Student: What surface does this minibinder cover on its target, the HNH/Endo VII superfamily nuclease toxins domain-containing protein from Jiangella anatolica?

Target: MCGTPAPNLTPEGAGRSGAFNQAKRDSGVPTSMSPSRVLPNVNKRDKVQPGRRYEWDLPSAGGGTRTVVIRDDSKGHFWGPGNSQNRGPHFNTQDGGHYDY

Starting binder: SLRRRAIRALEEIAREEDDEEIAIGARMAAEAVRTLDRMAKYMMQHLLDYLSLDPEVESLLREVIRIYRSSDYRRRLAQ

A model of the two together, with the target as the first chain:
């Protein structure tokens, strides 16, 4: 099985804080803004995973509020030795962006 | 058969998962079990570690993994 994993959107050389800041920028969150909530890294019926779920409540176009989510999947995924889908620690955005660190 | 039930369960996981990486992983696991690829056990183990699965599905995948640890797993799963 050979496939292309989701591209890494972290700027070259930026480290974990640079990955997080890029995920915030790409999600429309000011990089100086603290999260509204920091929660366990849980998705749907998933077991609680290592990492965190960060949420910001932001104004929505047309009124109201919207919640932006960035997940820190700090353990990544291991599918077996040499598997092309293996991934180290990374952040995920709601639109499917991946930010390796 | 155990193998066919495992393949069906893995394909269902892939259809239900919103996380693209996990859905791809589940499809990869189903194909690995279908071809009796020795790497299937790693893929199923990650799914067991990552997802809260129905107990019947969890038990099924753990049994297949147990068989994969044996040197004759191909023969045992081909039945």
């Amino acid at each position: 099985m050979c496939g292309t994993p989701a591209p890494n959107l972290t700027p070259e050389g930026a480290g974990r804080s640079g990955a997080f800041n890029q995920a915030k920028r790409d999600s429309g969150v000011p990089t100086s803004m603290s999260p509204s909530r920091v929660l366990p890294n849980v998705n749907k019926r998933d077991k609680v995973q290592p990492g965190r779920r960060y949420e910001w409540d932001l104004p929505s176009a047309g009124g109201g509020t919207r919640t932006v989510v960035i997940r820190d999947d700090s353990k990544g995924h291991f599918w077996g030795p040499g598997n092309s889908q293996n991934r180290g620690p990374h952040f995920n955005t709601q639109d499917g962006g991946h930010y390796d660190y | 058969s155990l193998r066919r039930r495992a393949i069906r369960a893995l394909e269902e996981i892939a259809r239900e998962e919103d996380d693209e990486e996990i859905a791809i992983g589940a499809r990869m696991a189903a194909e690995a079990v279908r071809t009796l690829d020795r790497m299937a056990k790693y893929m199923m183990q990650h799914l067991l570690d990552y997802l809260s699965l129905d107990p019947e599905v969890e038990s099924l995948l753990r049994e297949v993994i147990r068989i994969y640890r044996s040197s004759d797993y191909r023969r045992r799963l081909a039945q």

Tutor: Mostly loops, plus a few strand residues. The binder's Ile22, Met28, Met43, His46 and Leu47 gather around target Trp79. Its Glu21 meets target His77, His90 and His98, and the end of its third helix runs along the target loop bearing Arg45, Lys47 and Gln49. All structures and effects of edits here are computed, not measured.

Student: What happens with phenylalanine in place of Glu21 and histidine in place of Leu51?

Tutor: The pair is expected to hurt. In the second helix, Phe21 still lies against the target histidines and reaches target Arg87, but loses glutamate's hydrogen bonds to His90 and His98. His51 hydrogen-bonds to target Asn43, whereas leucine made little contact. Either edit could be responsible.

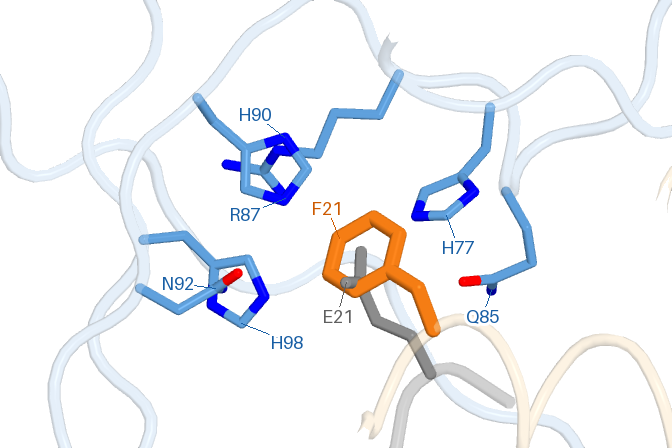
Phenylalanine in place of Glu21 near target His77, Arg87, His90 and His98, with the old side chain gray, the new one orange and target residues blue. The close-ups each come from a single predicted structure, whose polar contacts are dashed; the text follows the consensus of the predictions, so the two can differ.

Student: And glutamate in place of Ile22, with arginine in place of Met28?

Tutor: This variant is predicted to be strongly deleterious. Both original side chains rest on target Trp79, and Met28 also touches target Met1, Asn83 and Gln85. The variant has no reliable placement, but charges plausibly suit this aromatic patch poorly.

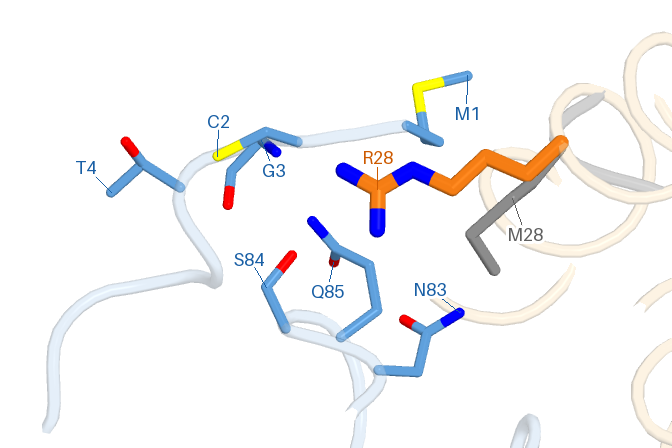
Arginine in place of Met28, overlaid on the earlier design's pose, near target Met1, Asn83 and Gln85.

Student: What about lysine in place of Glu21?

Tutor: It is expected to hurt badly, and the binder can no longer be placed with confidence. Glutamate can accept hydrogen bonds from the target histidines, while positively charged lysine cannot, which may explain the loss.

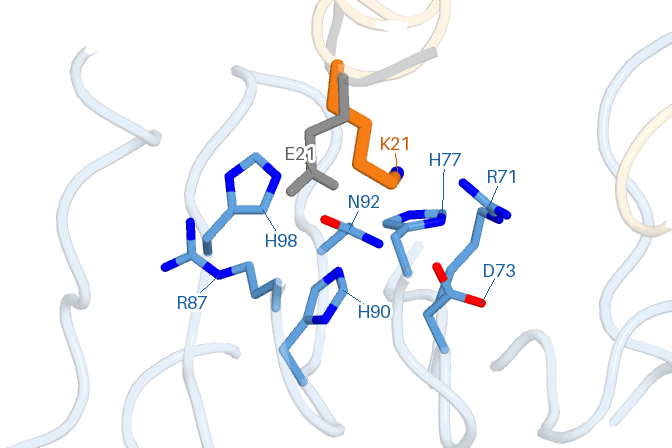
Lysine in place of Glu21, overlaid on the earlier design's pose, near target His77, His90 and His98.

Student: Suppose we have glutamine in place of Glu17 and asparagine in place of Asp54?

Tutor: These loop edits are predicted to be neutral, so the starting design remains the parent. Gln17 removes a like charge near target Asp46, and Asn54 gives up a faint contact with target Arg45. Binder Tyr50 trades a hydrogen bond to target Gln49 for one to Asp73, while binder Glu16 loses its salt bridge to Arg45. Gains and losses may cancel.

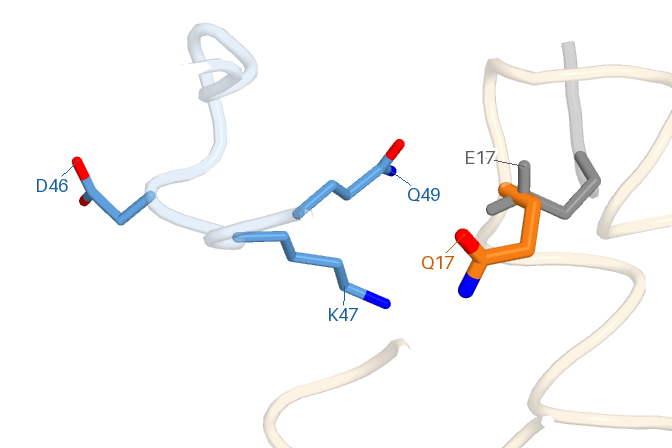
Glutamine in place of Glu17, near target Asp46, Lys47 and Gln49.

Student: How about glutamine in place of Tyr50 and glycine in place of Ser52?

Tutor: Together they are expected to help, and this variant becomes the parent. Tyrosine lay against target Gln49 and His77; glutamine hydrogen-bonds to Gln49 and, through its backbone, to target Asn43. The old backbone pairings with target Lys47 and Arg45 disappear, but binder Leu51 settles against Arg45. Glycine's flexibility may permit this rearrangement, though neither edit is tested alone.

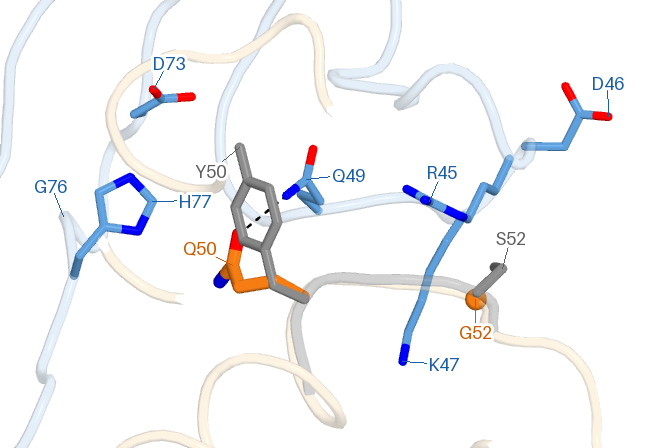
Glutamine in place of Tyr50 and glycine in place of Ser52, near target Arg45, Lys47 and Gln49.

Student: On that parent, what about lysine in place of Glu21 with asparagine in place of Ala32?

Tutor: The prediction is strongly deleterious, with no dependable pose. Ala32 had no lasting target contact, whereas Glu21 bonded to target His90 and His98. Given its earlier effect alone, lysine is the likely cause.

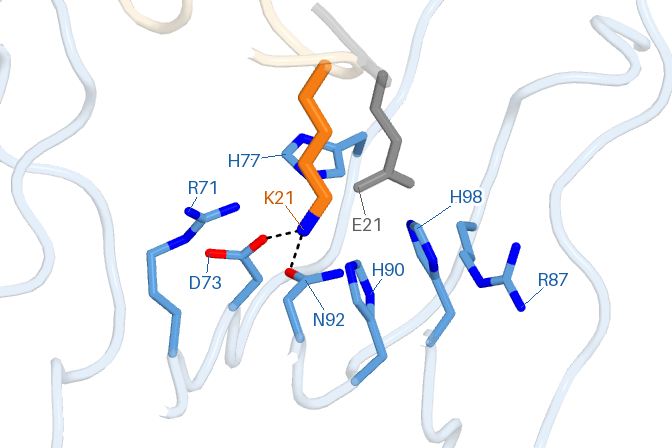
Lysine in place of Glu21, near target Asp73, His77, His90 and His98.

Student: And aspartate in place of Glu21?

Tutor: This edit is predicted to be beneficial and is carried forward. Asp21 still touches target His77 and hydrogen-bonds to His98, though the His90 bond is absent here and target Asp73 remains close. Binder Met28 gains contact with target Cys2. Perhaps the shorter acid fits more comfortably among the histidines.

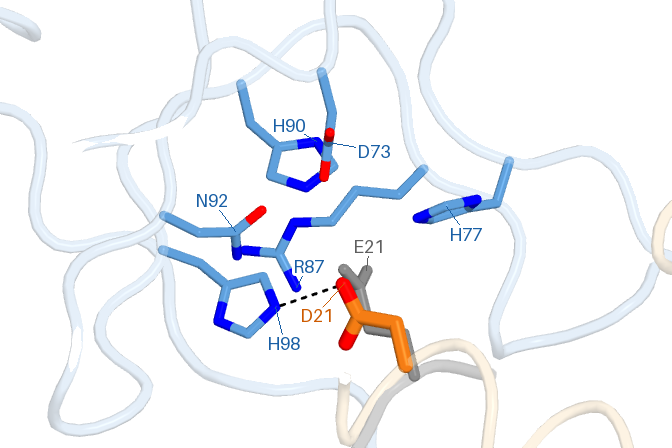
Aspartate in place of Glu21, near target Asp73, His77, His90 and His98.

Student: What does tyrosine in place of Ile24 do?

Tutor: It is expected to make little difference and is not kept. Both side chains lean on target Gln85 from the second helix. Tyrosine adds a hydrogen bond to the backbone of target Gly3, without evident benefit.

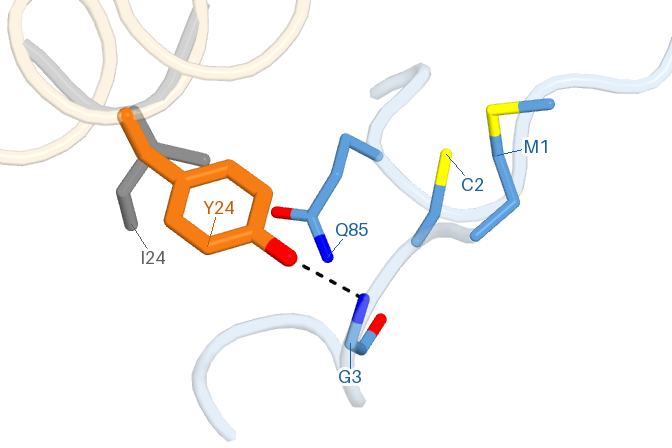
Tyrosine in place of Ile24, near target Gly3 and Gln85.

Student: And phenylalanine in place of Arg27?

Tutor: That is predicted to be neutral, so the parent stays. Neither side chain engages the target steadily, although neighboring Met28 loses its contact with target Cys2.

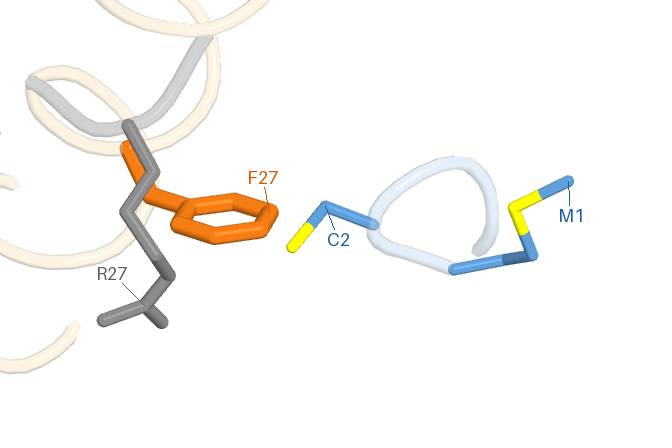
Phenylalanine in place of Arg27, near target Met1 and Cys2.

Student: What about leucine in place of Asp21?

Tutor: It is expected to hurt greatly. Leucine touches target His98 but cannot hydrogen-bond to it, and contact with His77 goes. Other changes, including a salt bridge from binder Asp18 to target Lys44, do not compensate. Leucine roughly resembles aspartate in shape, so the polar end seems to matter.

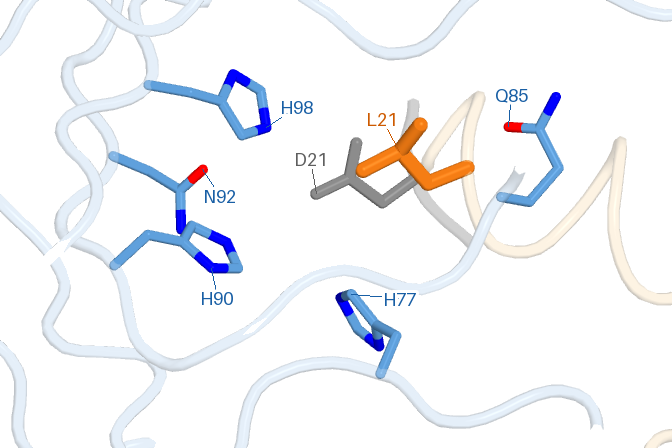
Leucine in place of Asp21, near target His77, His90 and His98.

Student: Suppose there is leucine in place of His46 and glutamate in place of Gln50?

Tutor: The combination is predicted to be neutral and is not retained. Leu46 loses histidine's hydrogen bond to target His77 but nestles against His77, Phe78 and Trp79. Glu50 bonds to target Gln49 through its own backbone, while bonds to target Asn43 and Lys47 disappear. Nonpolar packing may offset those losses.

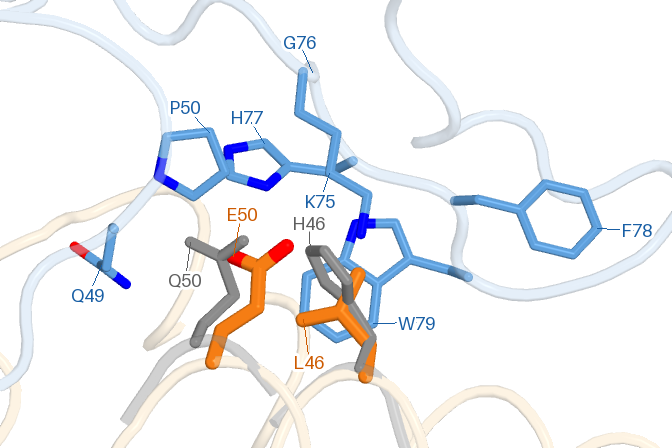
Leucine in place of His46 and glutamate in place of Gln50, near target Gln49, His77, Phe78 and Trp79.

Student: How about leucine in place of Met44 and valine in place of Leu48?

Tutor: These third-helix edits are expected to help, and both enter the parent. Neither new residue holds a steady target contact, and Leu48's backbone bond to target Lys47 goes, as does Glu16's salt bridge to target Arg45. Binder Gln50 now rests against target Gln49, while Leu51 takes over its backbone bond to target Asn43. The contacts do not clearly explain the gain.

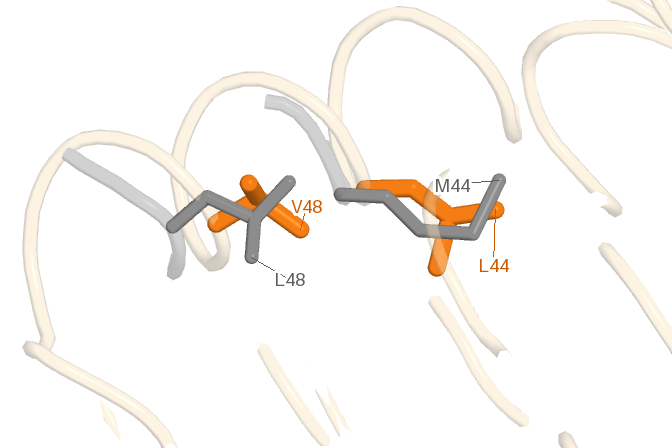
Leucine in place of Met44 and valine in place of Leu48, with no target residue close enough to draw.

Student: And aspartate in place of Glu16, with glutamate in place of Asp21?

Tutor: This variant is predicted to be deleterious. Position 16 keeps its backbone bond to target Lys44, and position 21 bonds to target His90 and His98 in both parent and variant. The contacts offer no explanation, though the result agrees with the earlier preference for Asp21.

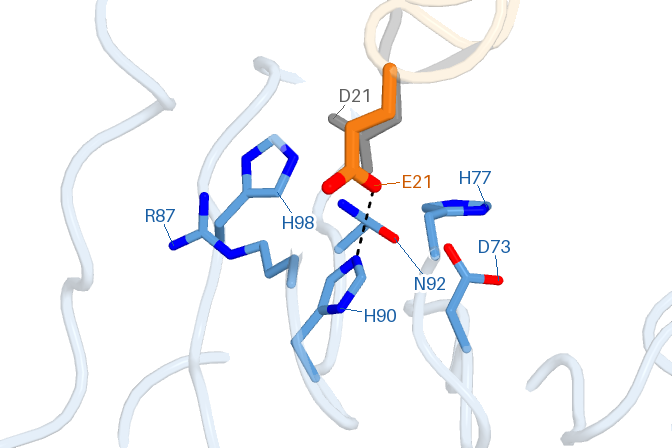
Glutamate in place of Asp21, near target His77, His90 and His98.

Student: What about lysine in place of Gln50 and proline in place of Gly52?

Tutor: They are expected to hurt severely. Lys50 leaves target Gln49 for a salt bridge with Asp73 and a bond to the backbone of Gly76, and Pro52 touches target Lys47. Meanwhile binder Leu51 loses its hold on target Asn43 and Arg45, and binder Asp49 loses its backbone bond to Lys47. Either the redirected side chain or rigid proline could disturb this segment.

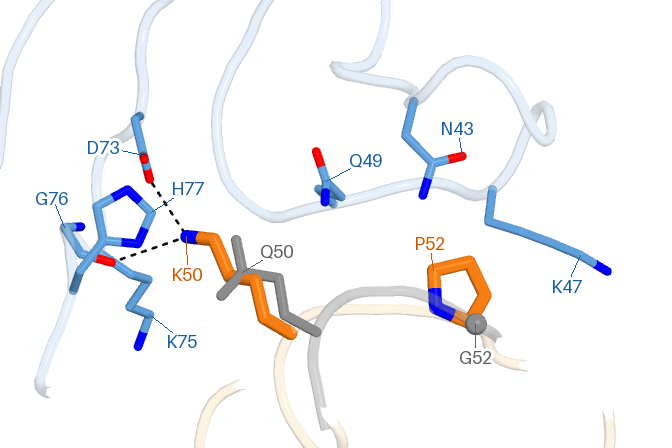
Lysine in place of Gln50 and proline in place of Gly52, near target Lys47, Gln49, Asp73 and Gly76.

Student: What does glycine in place of Arg69 do?

Tutor: Little change is expected, and the parent stands. This fourth-helix position has no stable target contact either way, though binder Gln50 loses its packing against target Gln49.

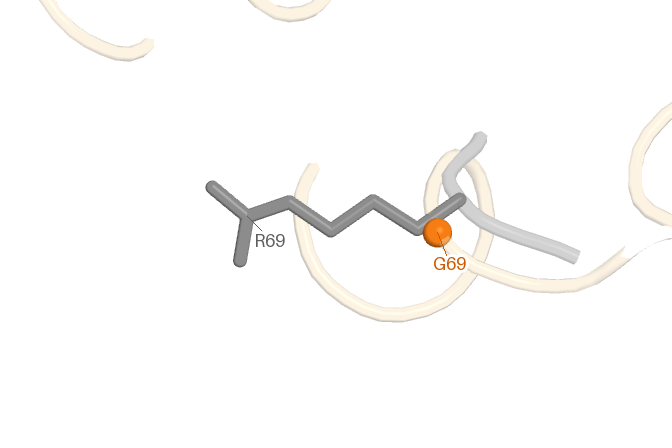
Glycine in place of Arg69, with no target residue close enough to draw.

Student: And asparagine in place of Asp21?

Tutor: It is predicted to be deleterious. Asparagine still touches target His77 and bonds to His98, but loses the His90 bond and the packing against His98. Its size is nearly unchanged, which suggests that the negative charge is useful despite nearby target Asp73.

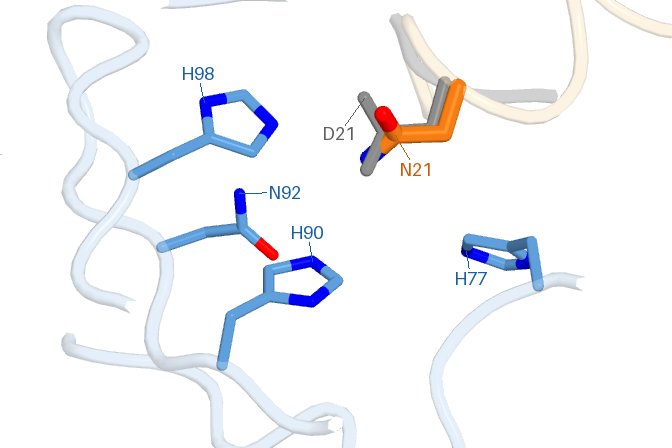
Asparagine in place of Asp21, near target His77, His90 and His98.

Student: How about tyrosine in place of Asp19 and lysine in place of Leu53?

Tutor: This pair of loop edits is expected to hurt. Tyr19 hydrogen-bonds to target Asp73, His77, His90 and Asn92, but gives up aspartate's salt bridge to target Arg71. Lys53 loses leucine's contact with target Arg45, and nearby backbone bonds shift. The losses may outweigh the new bonds, but the two edits cannot be separated.

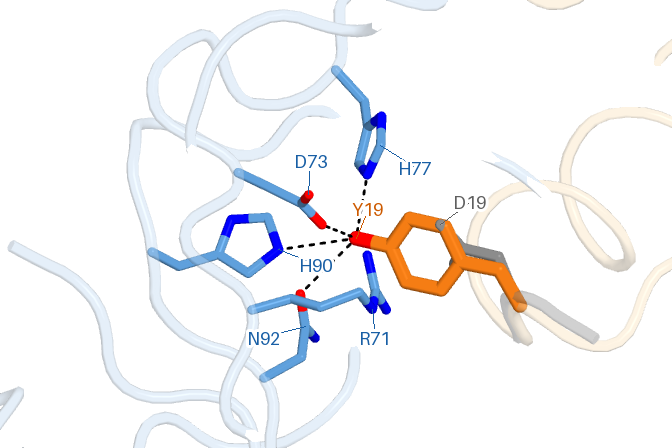
Tyrosine in place of Asp19, near target Arg71, Asp73, His77, His90 and Asn92.

Student: Which design is best overall?

Tutor: The one carrying Asp21, Leu44, Val48, Gln50 and Gly52. It is predicted to be far better than the start, with a confidently modelled interface.

Its sequence: SLRRRAIRALEEIAREEDDEDIAIGARMAAEAVRTLDRMAKYMLQHLVDQLGLDPEVESLLREVIRIYRSSDYRRRLAQ

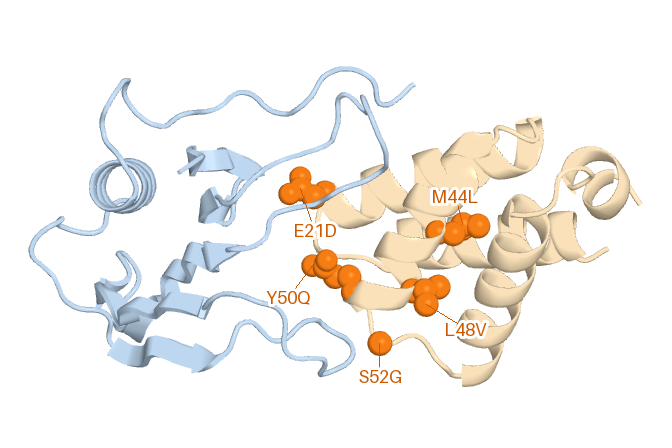
The whole final complex, with the target pale blue, the binder pale orange and side chains that differ from the start as orange spheres.

Student: So what does this target want from a binder?

Tutor: Most clearly, the predictions favor a short acid at binder position 21, among target His77, His90 and His98. Aspartate does better than glutamate or asparagine, and far better than leucine, while lysine is strongly disfavored. They also favor keeping nonpolar Ile22 and Met28, which surround target Trp79 together with binder Met43, His46 and Leu47, over charging both.

Along the target loop from Asn43 to Gln49, they favor binder Gln50 with flexible Gly52, supported by Leu44 with Val48, although that evidence comes from pairs. They disfavor Lys50 with Pro52, and giving up both Asp19's salt bridge to target Arg71 and Leu53's packing against target Arg45, even when new polar contacts appear in exchange.